Interviewer: What is the target?

Designer: It is a bacterial helix-hairpin-helix DNA-binding motif class 1 domain-containing protein, possibly just one domain. The binder is a nanobody.

Interviewer: The target sequence is: MRLAQWFCVAMWAGILVVPASAQVGKSVGLADVNTISQADLLNVPHMNPQIADAILAARPFDSITQLHELLLSHKLSAEQAAEVYAKVFVHINLNTATREEILLIPGAGKKMAREFDEYRPWKSFKQFDKEIGKYVGPDETARLAQYCFIPINLNTASDEDILSIPGVGPKLLAEFKEYRPYQSLKQFERAIGKYVDEKEVRRLARYVTVE

The starting nanobody, numbered sequentially rather than by an antibody scheme, is: QVQLVESGGGLVQAGGSLRLSCAASGRTFSFYAFGWFRQAQGKEREFVATINWNGGRTYYTNSVKGRFTISRDDATNTVYLQMNSLKPEDTAIYYCAADNDSASYEDEDEDDYDYWGQGTQVTVSS

The predicted pose of the binder on its target:
Amino acid sequence: MRLAQWFCVAMWAGILVVPASAQVGKSVGLADVNTISQADLLNVPHMNPQIADAILAARPFDSITQLHELLLSHKLSAEQAAEVYAKVFVHINLNTATREEILLIPGAGKKMAREFDEYRPWKSFKQFDKEIGKYVGPDETARLAQYCFIPINLNTASDEDILSIPGVGPKLLAEFKEYRPYQSLKQFERAIGKYVDEKEVRRLARYVTVE
Amino acid sequence: QVQLVESGGGLVQAGGSLRLSCAASGRTFSFYAFGWFRQAQGKEREFVATINWNGGRTYYTNSVKGRFTISRDDATNTVYLQMNSLKPEDTAIYYCAADNDSASYEDEDEDDYDYWGQGTQVTVSS
């Protein structure tokens, strides 16, 4: 059960059950800006009440570039913003992130952005560990993974993968599973919208796919 | 962003040794690759040595291999170039350069380095 195995709902028609490893990258200290508490946000470098209030009012951020523009508009330098990103970030989709988004990850330059693009489509963090680990080794690969996600299939994802979404606990997990199978993202948005407001629906929808 | 300050240059006789230092300041440097480049009077700047973000890979131009050693000390945010068996043709301004890319290694292309120091003069007399 710790082997990060996910099972599709097996059809009796001989579907091969393959461990799925799509998920939000495992964090070891990076907070999601969309779910961080106000108290913890105020402890991030270069935060003051005015900037923190602006961040909280603008949530949910759909991209790291939106947060970046907000910080620069509040007179942080690009260097100061990079220090913020050591502590908080907006996860990037490994399969669709722009070069601009990738370059905002601390330590990710043009060579790393090329490697992220080279192996698309990404299917698992096991693949990420293998392919990126060739260049930077396991510790840096784990650090980089914190910034990323691979979209989570609503119909086949394991409980562990769904729980990897920031702010998803047992109650929301149960609701994610109750409405399976999903045929569209719009169906998911309607279903989960019964339990959370429109902003939270938009935040959650970033992490998921029906395919 | 990263500020780089070289030191340790000077006049030395052929066969001697010199240790250059590059103090890197600003934010976290643990993800940066570093390089040393040099420019002799009237010549283009050329690659000397590079070290990747964790120090696991180093690479040298052929003319310095076996004589020069690049190293880094992340506790003090300093990169070094130990230069042994110095020759008059090693006379140049030496530049420290940095690339904020943990995937950068064995990179001799100066265009890949975004941050540069002001340089330190090394003069090797006969």

Where is the site?

Designer: It spans the target's loop from I105 to G109, a helical stretch from K110 to E115, and helical residues between Y135 and L144. All structures and binding effects here are predictions, not measurements.

Interviewer: What comes of changing the binder's F to R at position 31, D to Y at position 99 and D to N at position 101?

Designer: Predicted affinity is far lower, so the starting design stays. Originally, F31 in CDR1 rests against target P106, G107, E140 and R143, while D101 in CDR3 hydrogen-bonds to the target backbone from K110 to M112. Binder D99 has no lasting contact. The candidate cannot be placed reliably, and no single change can be blamed.

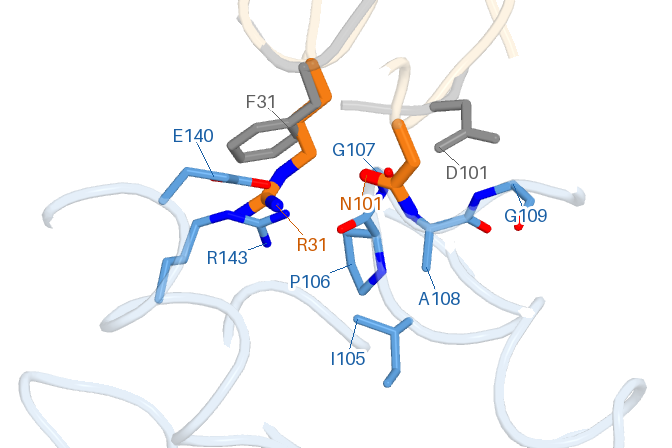
F to R at position 31 and D to N at position 101, overlaid on the earlier pose near target P106, G109 and R143, with old side chains gray, new ones orange and target residues blue. Throughout, dashed lines are the polar contacts of just the one model drawn; the text goes by what most predictions agree on, which may be fewer bonds.

Interviewer: And D to E at position 111?

Designer: Predicted binding is essentially unchanged, and the change is dropped. Either acid in this CDR3 position only grazes target K110.

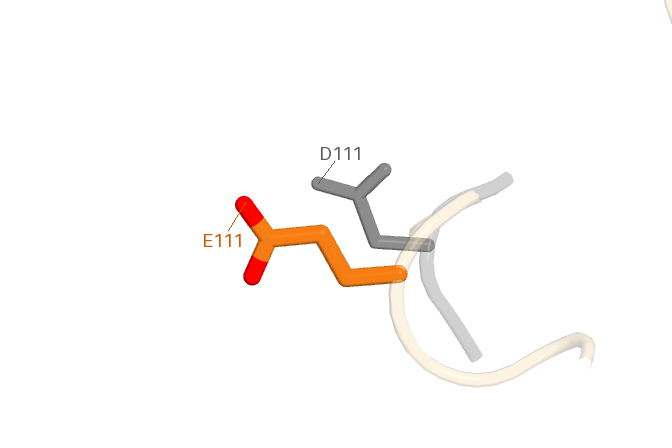
D to E at position 111, with no target residue near enough to draw.

Interviewer: What about N to Y at position 100?

Designer: The modelled interaction gets stronger, making this the best design so far. In CDR3, N100 only skims the target loop, whereas Y100 lies against target G107 and hydrogen-bonds to its backbone. Glycine's exposed backbone plausibly suits a flat ring. The salt bridge to target K110 also passes from binder D112 to D114.

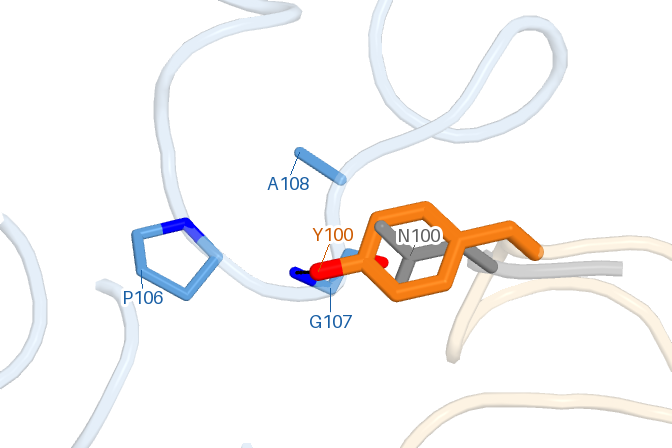
N to Y at position 100, beside target P106, G107 and A108.

Interviewer: How does S to I at position 102 fare?

Designer: It is predicted to boost binding and is kept. This CDR3 residue retains its backbone-to-backbone hydrogen bond with target G107, but trades serine's other hydrogen bonds, to G107 and E140, for contact with target M112, V136 and L144. Covering that hydrophobic patch probably outweighs the loss.

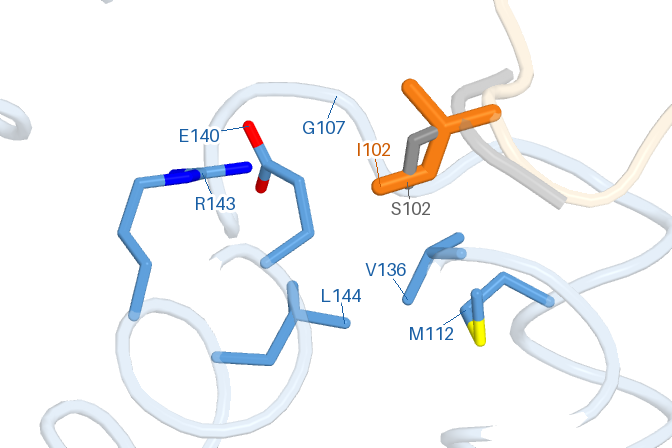
S to I at position 102, among target G107, M112, V136, E140 and L144.

Interviewer: And F to G at position 31?

Designer: This candidate is far less likely to bind, by the model, so F31 stays. Glycine has no side chain to cover target P106, G107 and R143, and no dependable pose emerges. The ring appears to be an anchor.

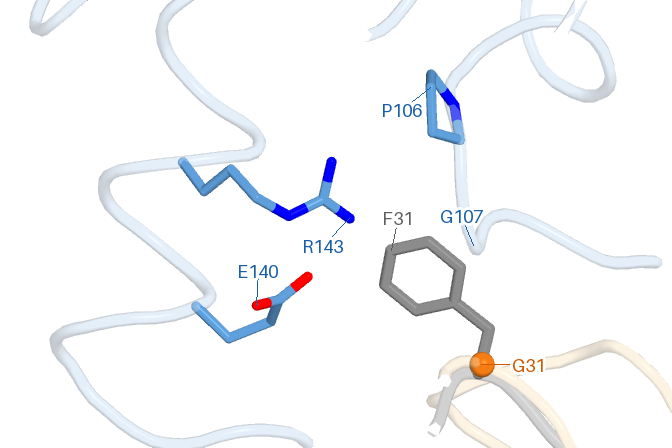
F to G at position 31, near target P106, G107 and R143.

Interviewer: What does Y to Q at position 113 do?

Designer: Predicted affinity is lower, and the change is set aside. Y113 in CDR3 has no persistent contact, and glutamine only brushes target K110. Elsewhere, hydrogen bonds form to target K111 and Y135, but binder I102 and A103 lose target M112, and binder W53 loses target V136. The cost may therefore be indirect.

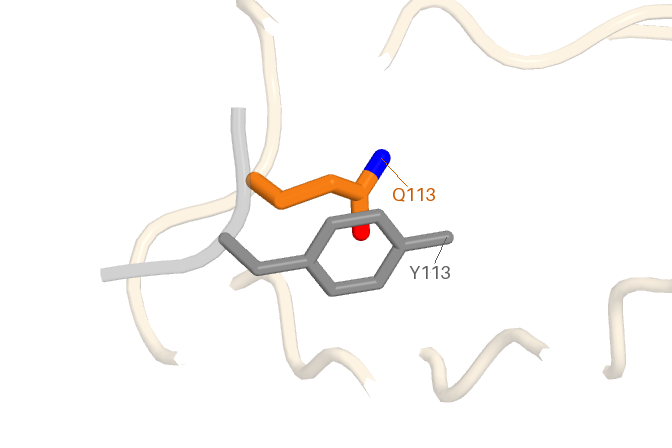
Y to Q at position 113, with no target residue within drawing range.

Interviewer: How about D to N at position 99, A to I at position 103 and S to V at position 104?

Designer: Together they strengthen the modelled interaction, and all carry forward. Like alanine, I103 touches target K111 and M112, but it also reaches E115 and Y135, and its backbone hydrogen-bonds to K111. Binder N99 and V104 make only glancing contact. Binder R57 gains contact with target Y135, while binder D107 loses its salt bridge to target K111. Extra hydrophobic bulk at 103 may help, though its effect is not isolated.

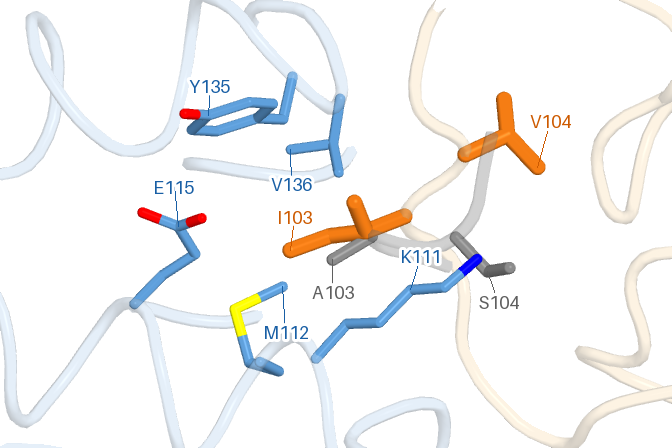
A to I at position 103 and S to V at position 104, near target K111, M112, E115 and Y135.

Interviewer: And T to S at position 28?

Designer: Predicted affinity holds about level, so T28 remains. This CDR1 threonine hydrogen-bonds to target E79, which serine hardly reaches, suggesting those bonds matter little.

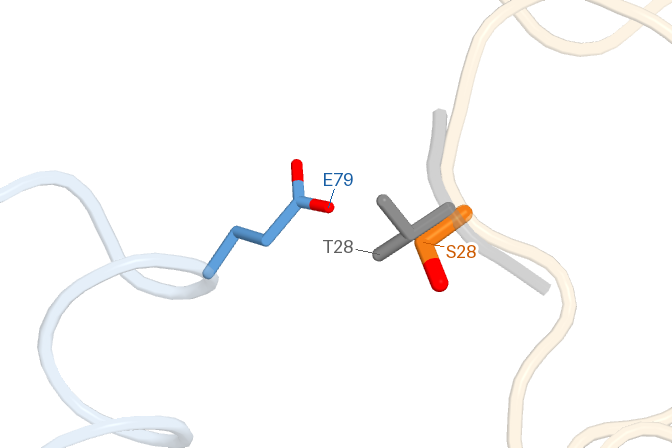
T to S at position 28, beside target E79.

Interviewer: What happens with F to L at position 31, E to I at position 108 and D to S at position 111?

Designer: They are predicted to diminish binding greatly and are discarded. They remove the F31 ring and the acid pairing binder E108 with target K111, and alter binder D111, whose backbone hydrogen-bonds to target K110. With no trustworthy pose, the new contacts are unknown.

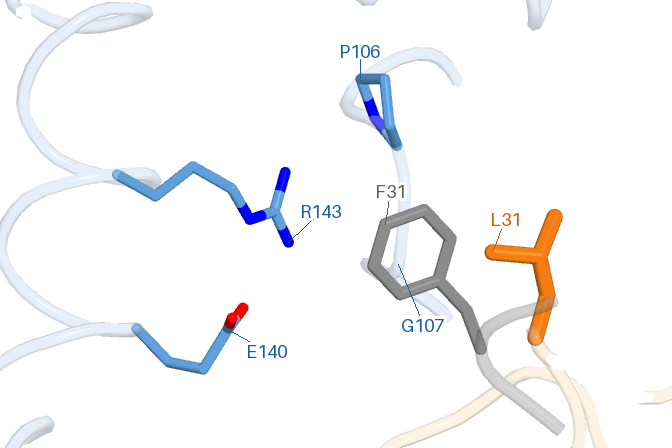
F to L at position 31, overlaid on the earlier pose near target P106, G107 and R143.

Interviewer: And I to G at position 102?

Designer: The modelled interaction gets much weaker, so I102 stays. Glycine loses the contacts with target M112, V136, E140 and L144, and even the backbone bond to G107. The side chain probably both fills the patch and steadies CDR3.

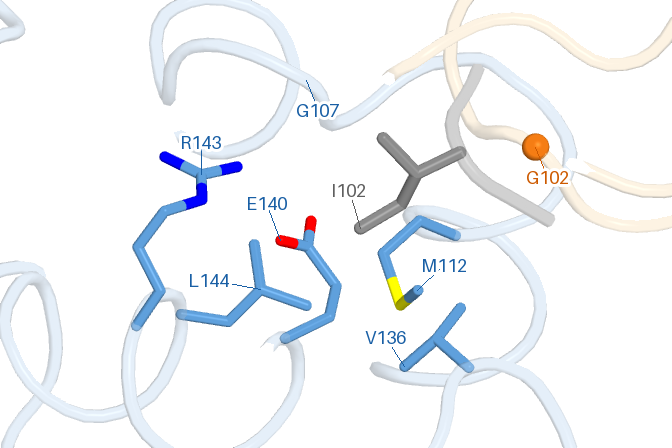
I to G at position 102, among target G107, M112, V136 and L144.

Interviewer: What about F to L at position 31 with N to D at position 99?

Designer: Predicted affinity is far lower, and neither is kept. Leucine still touches target G107 but loses P106 and R143, while D99 gains a salt bridge to target K111. The missing ring is the likelier cause, given the glycine result at 31, but the two effects are not separated.

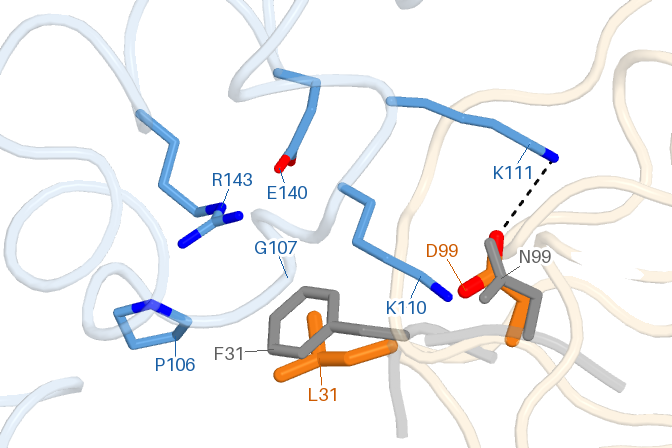
F to L at position 31 and N to D at position 99, near target P106, G107, K111 and R143.

Interviewer: How do F to V at position 31, R to K at position 57 and Y to R at position 105 fare?

Designer: By the model, this candidate is much less likely to bind, and it is dropped. Beforehand, R57 in CDR2 hydrogen-bonds to the backbone of target K134 and Y135, while Y105 in CDR3 lies against target K111 and Y135 and hydrogen-bonds to E115. Losing the rings at 31 and 105, or adding positive charge near target K111, could hurt, but there is no reliable pose to tell.

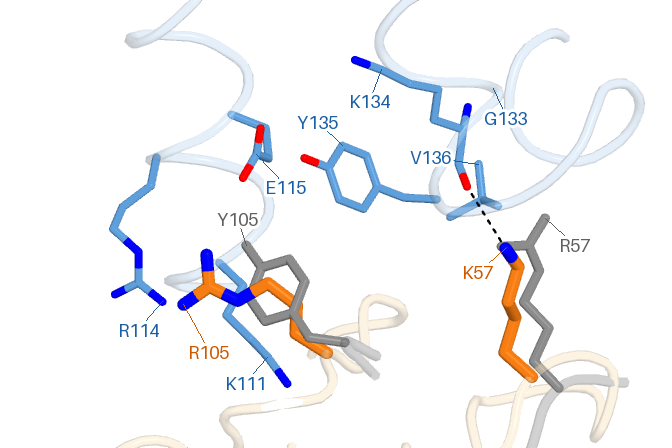
R to K at position 57 and Y to R at position 105, near target K111, E115, K134 and Y135.

Interviewer: And T to I at position 28 with E to D at position 108?

Designer: The pair is predicted to diminish binding and is not kept. I28 loses the hydrogen bonds to target E79, while the shorter D108 retains the salt bridge to target K111. Since serine at 28 loses those bonds harmlessly, the contacts do not clearly explain this.

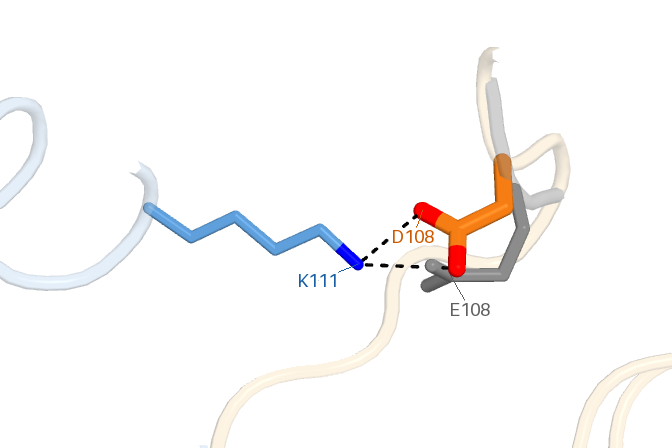
E to D at position 108, beside target K111.

Interviewer: What does Y to Q at position 113 do on the best design so far?

Designer: Here predicted affinity is higher, and the change carries forward. Tyrosine grazes target K111 and glutamine grazes target K110, but binder N99 gains a hydrogen bond to target K111. The intervening changes at 99, 103 and 104 presumably alter how CDR3 accommodates glutamine.

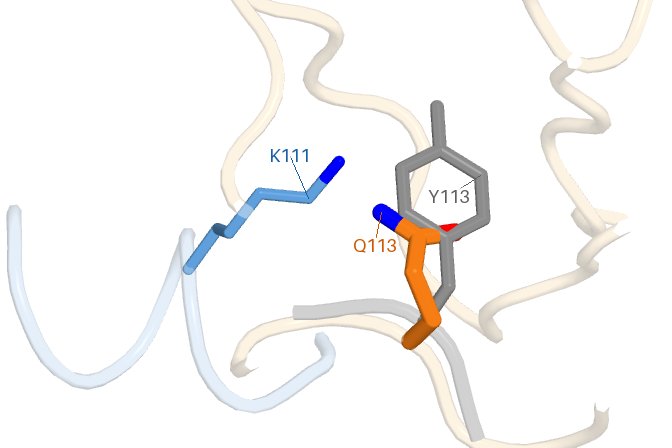
Y to Q at position 113, near target K111.

Interviewer: And R to D at position 57 with I to L at position 103?

Designer: The modelled interaction gets stronger, and both are kept. D57 gives up arginine's hydrogen bonds and scarcely meets target Y135, while L103 keeps all of isoleucine's partners. Binder Y105 gains a hydrogen bond to target R114, and binder E108 settles against target K111. Leucine may fit better, or an acid may suit this lysine-rich site, but neither change is isolated.

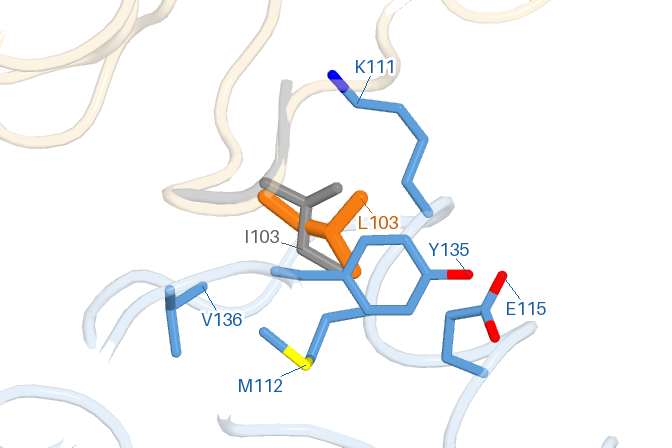
I to L at position 103, among target K111, M112, E115 and Y135.

Interviewer: Which design is best overall?

Designer: That candidate, with a confidently modelled interface and far higher predicted affinity than the start. It carries D57, N99, Y100, I102, L103, V104 and Q113, and reads: QVQLVESGGGLVQAGGSLRLSCAASGRTFSFYAFGWFRQAQGKEREFVATINWNGGDTYYTNSVKGRFTISRDDATNTVYLQMNSLKPEDTAIYYCAANYDILVYEDEDEDDQDYWGQGTQVTVSS

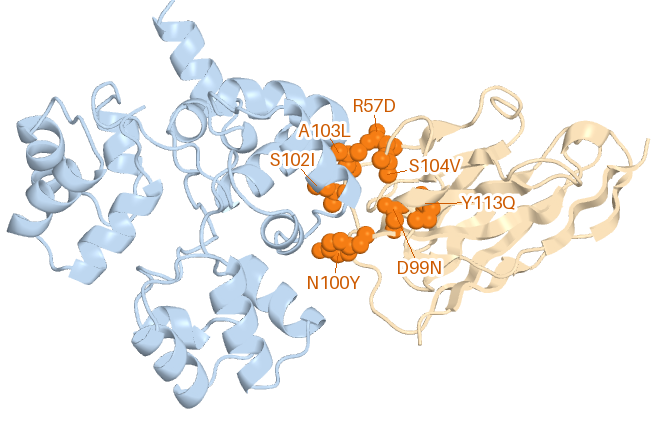
The whole final complex, with the target pale blue, the binder pale orange and side chains that differ from the start as orange spheres.

Interviewer: What does this target want from a binder?

Designer: The predictions favor aromatic rings at binder positions 31 and 100 against the loop around target G107, with D101 hydrogen-bonding to the adjoining target backbone. They favor bulky aliphatic residues at 102, against target M112, V136 and L144, and probably at 103, which joins Y105 against target Y135. Binder acids E108, D112 and D114 pair with target K111, R114 and K110, respectively.

Avoid glycine at 102 and replacing F31, since every candidate lacking that ring has much weaker predicted binding. Judge peripheral positions such as 113 in context, because the same change can go either way.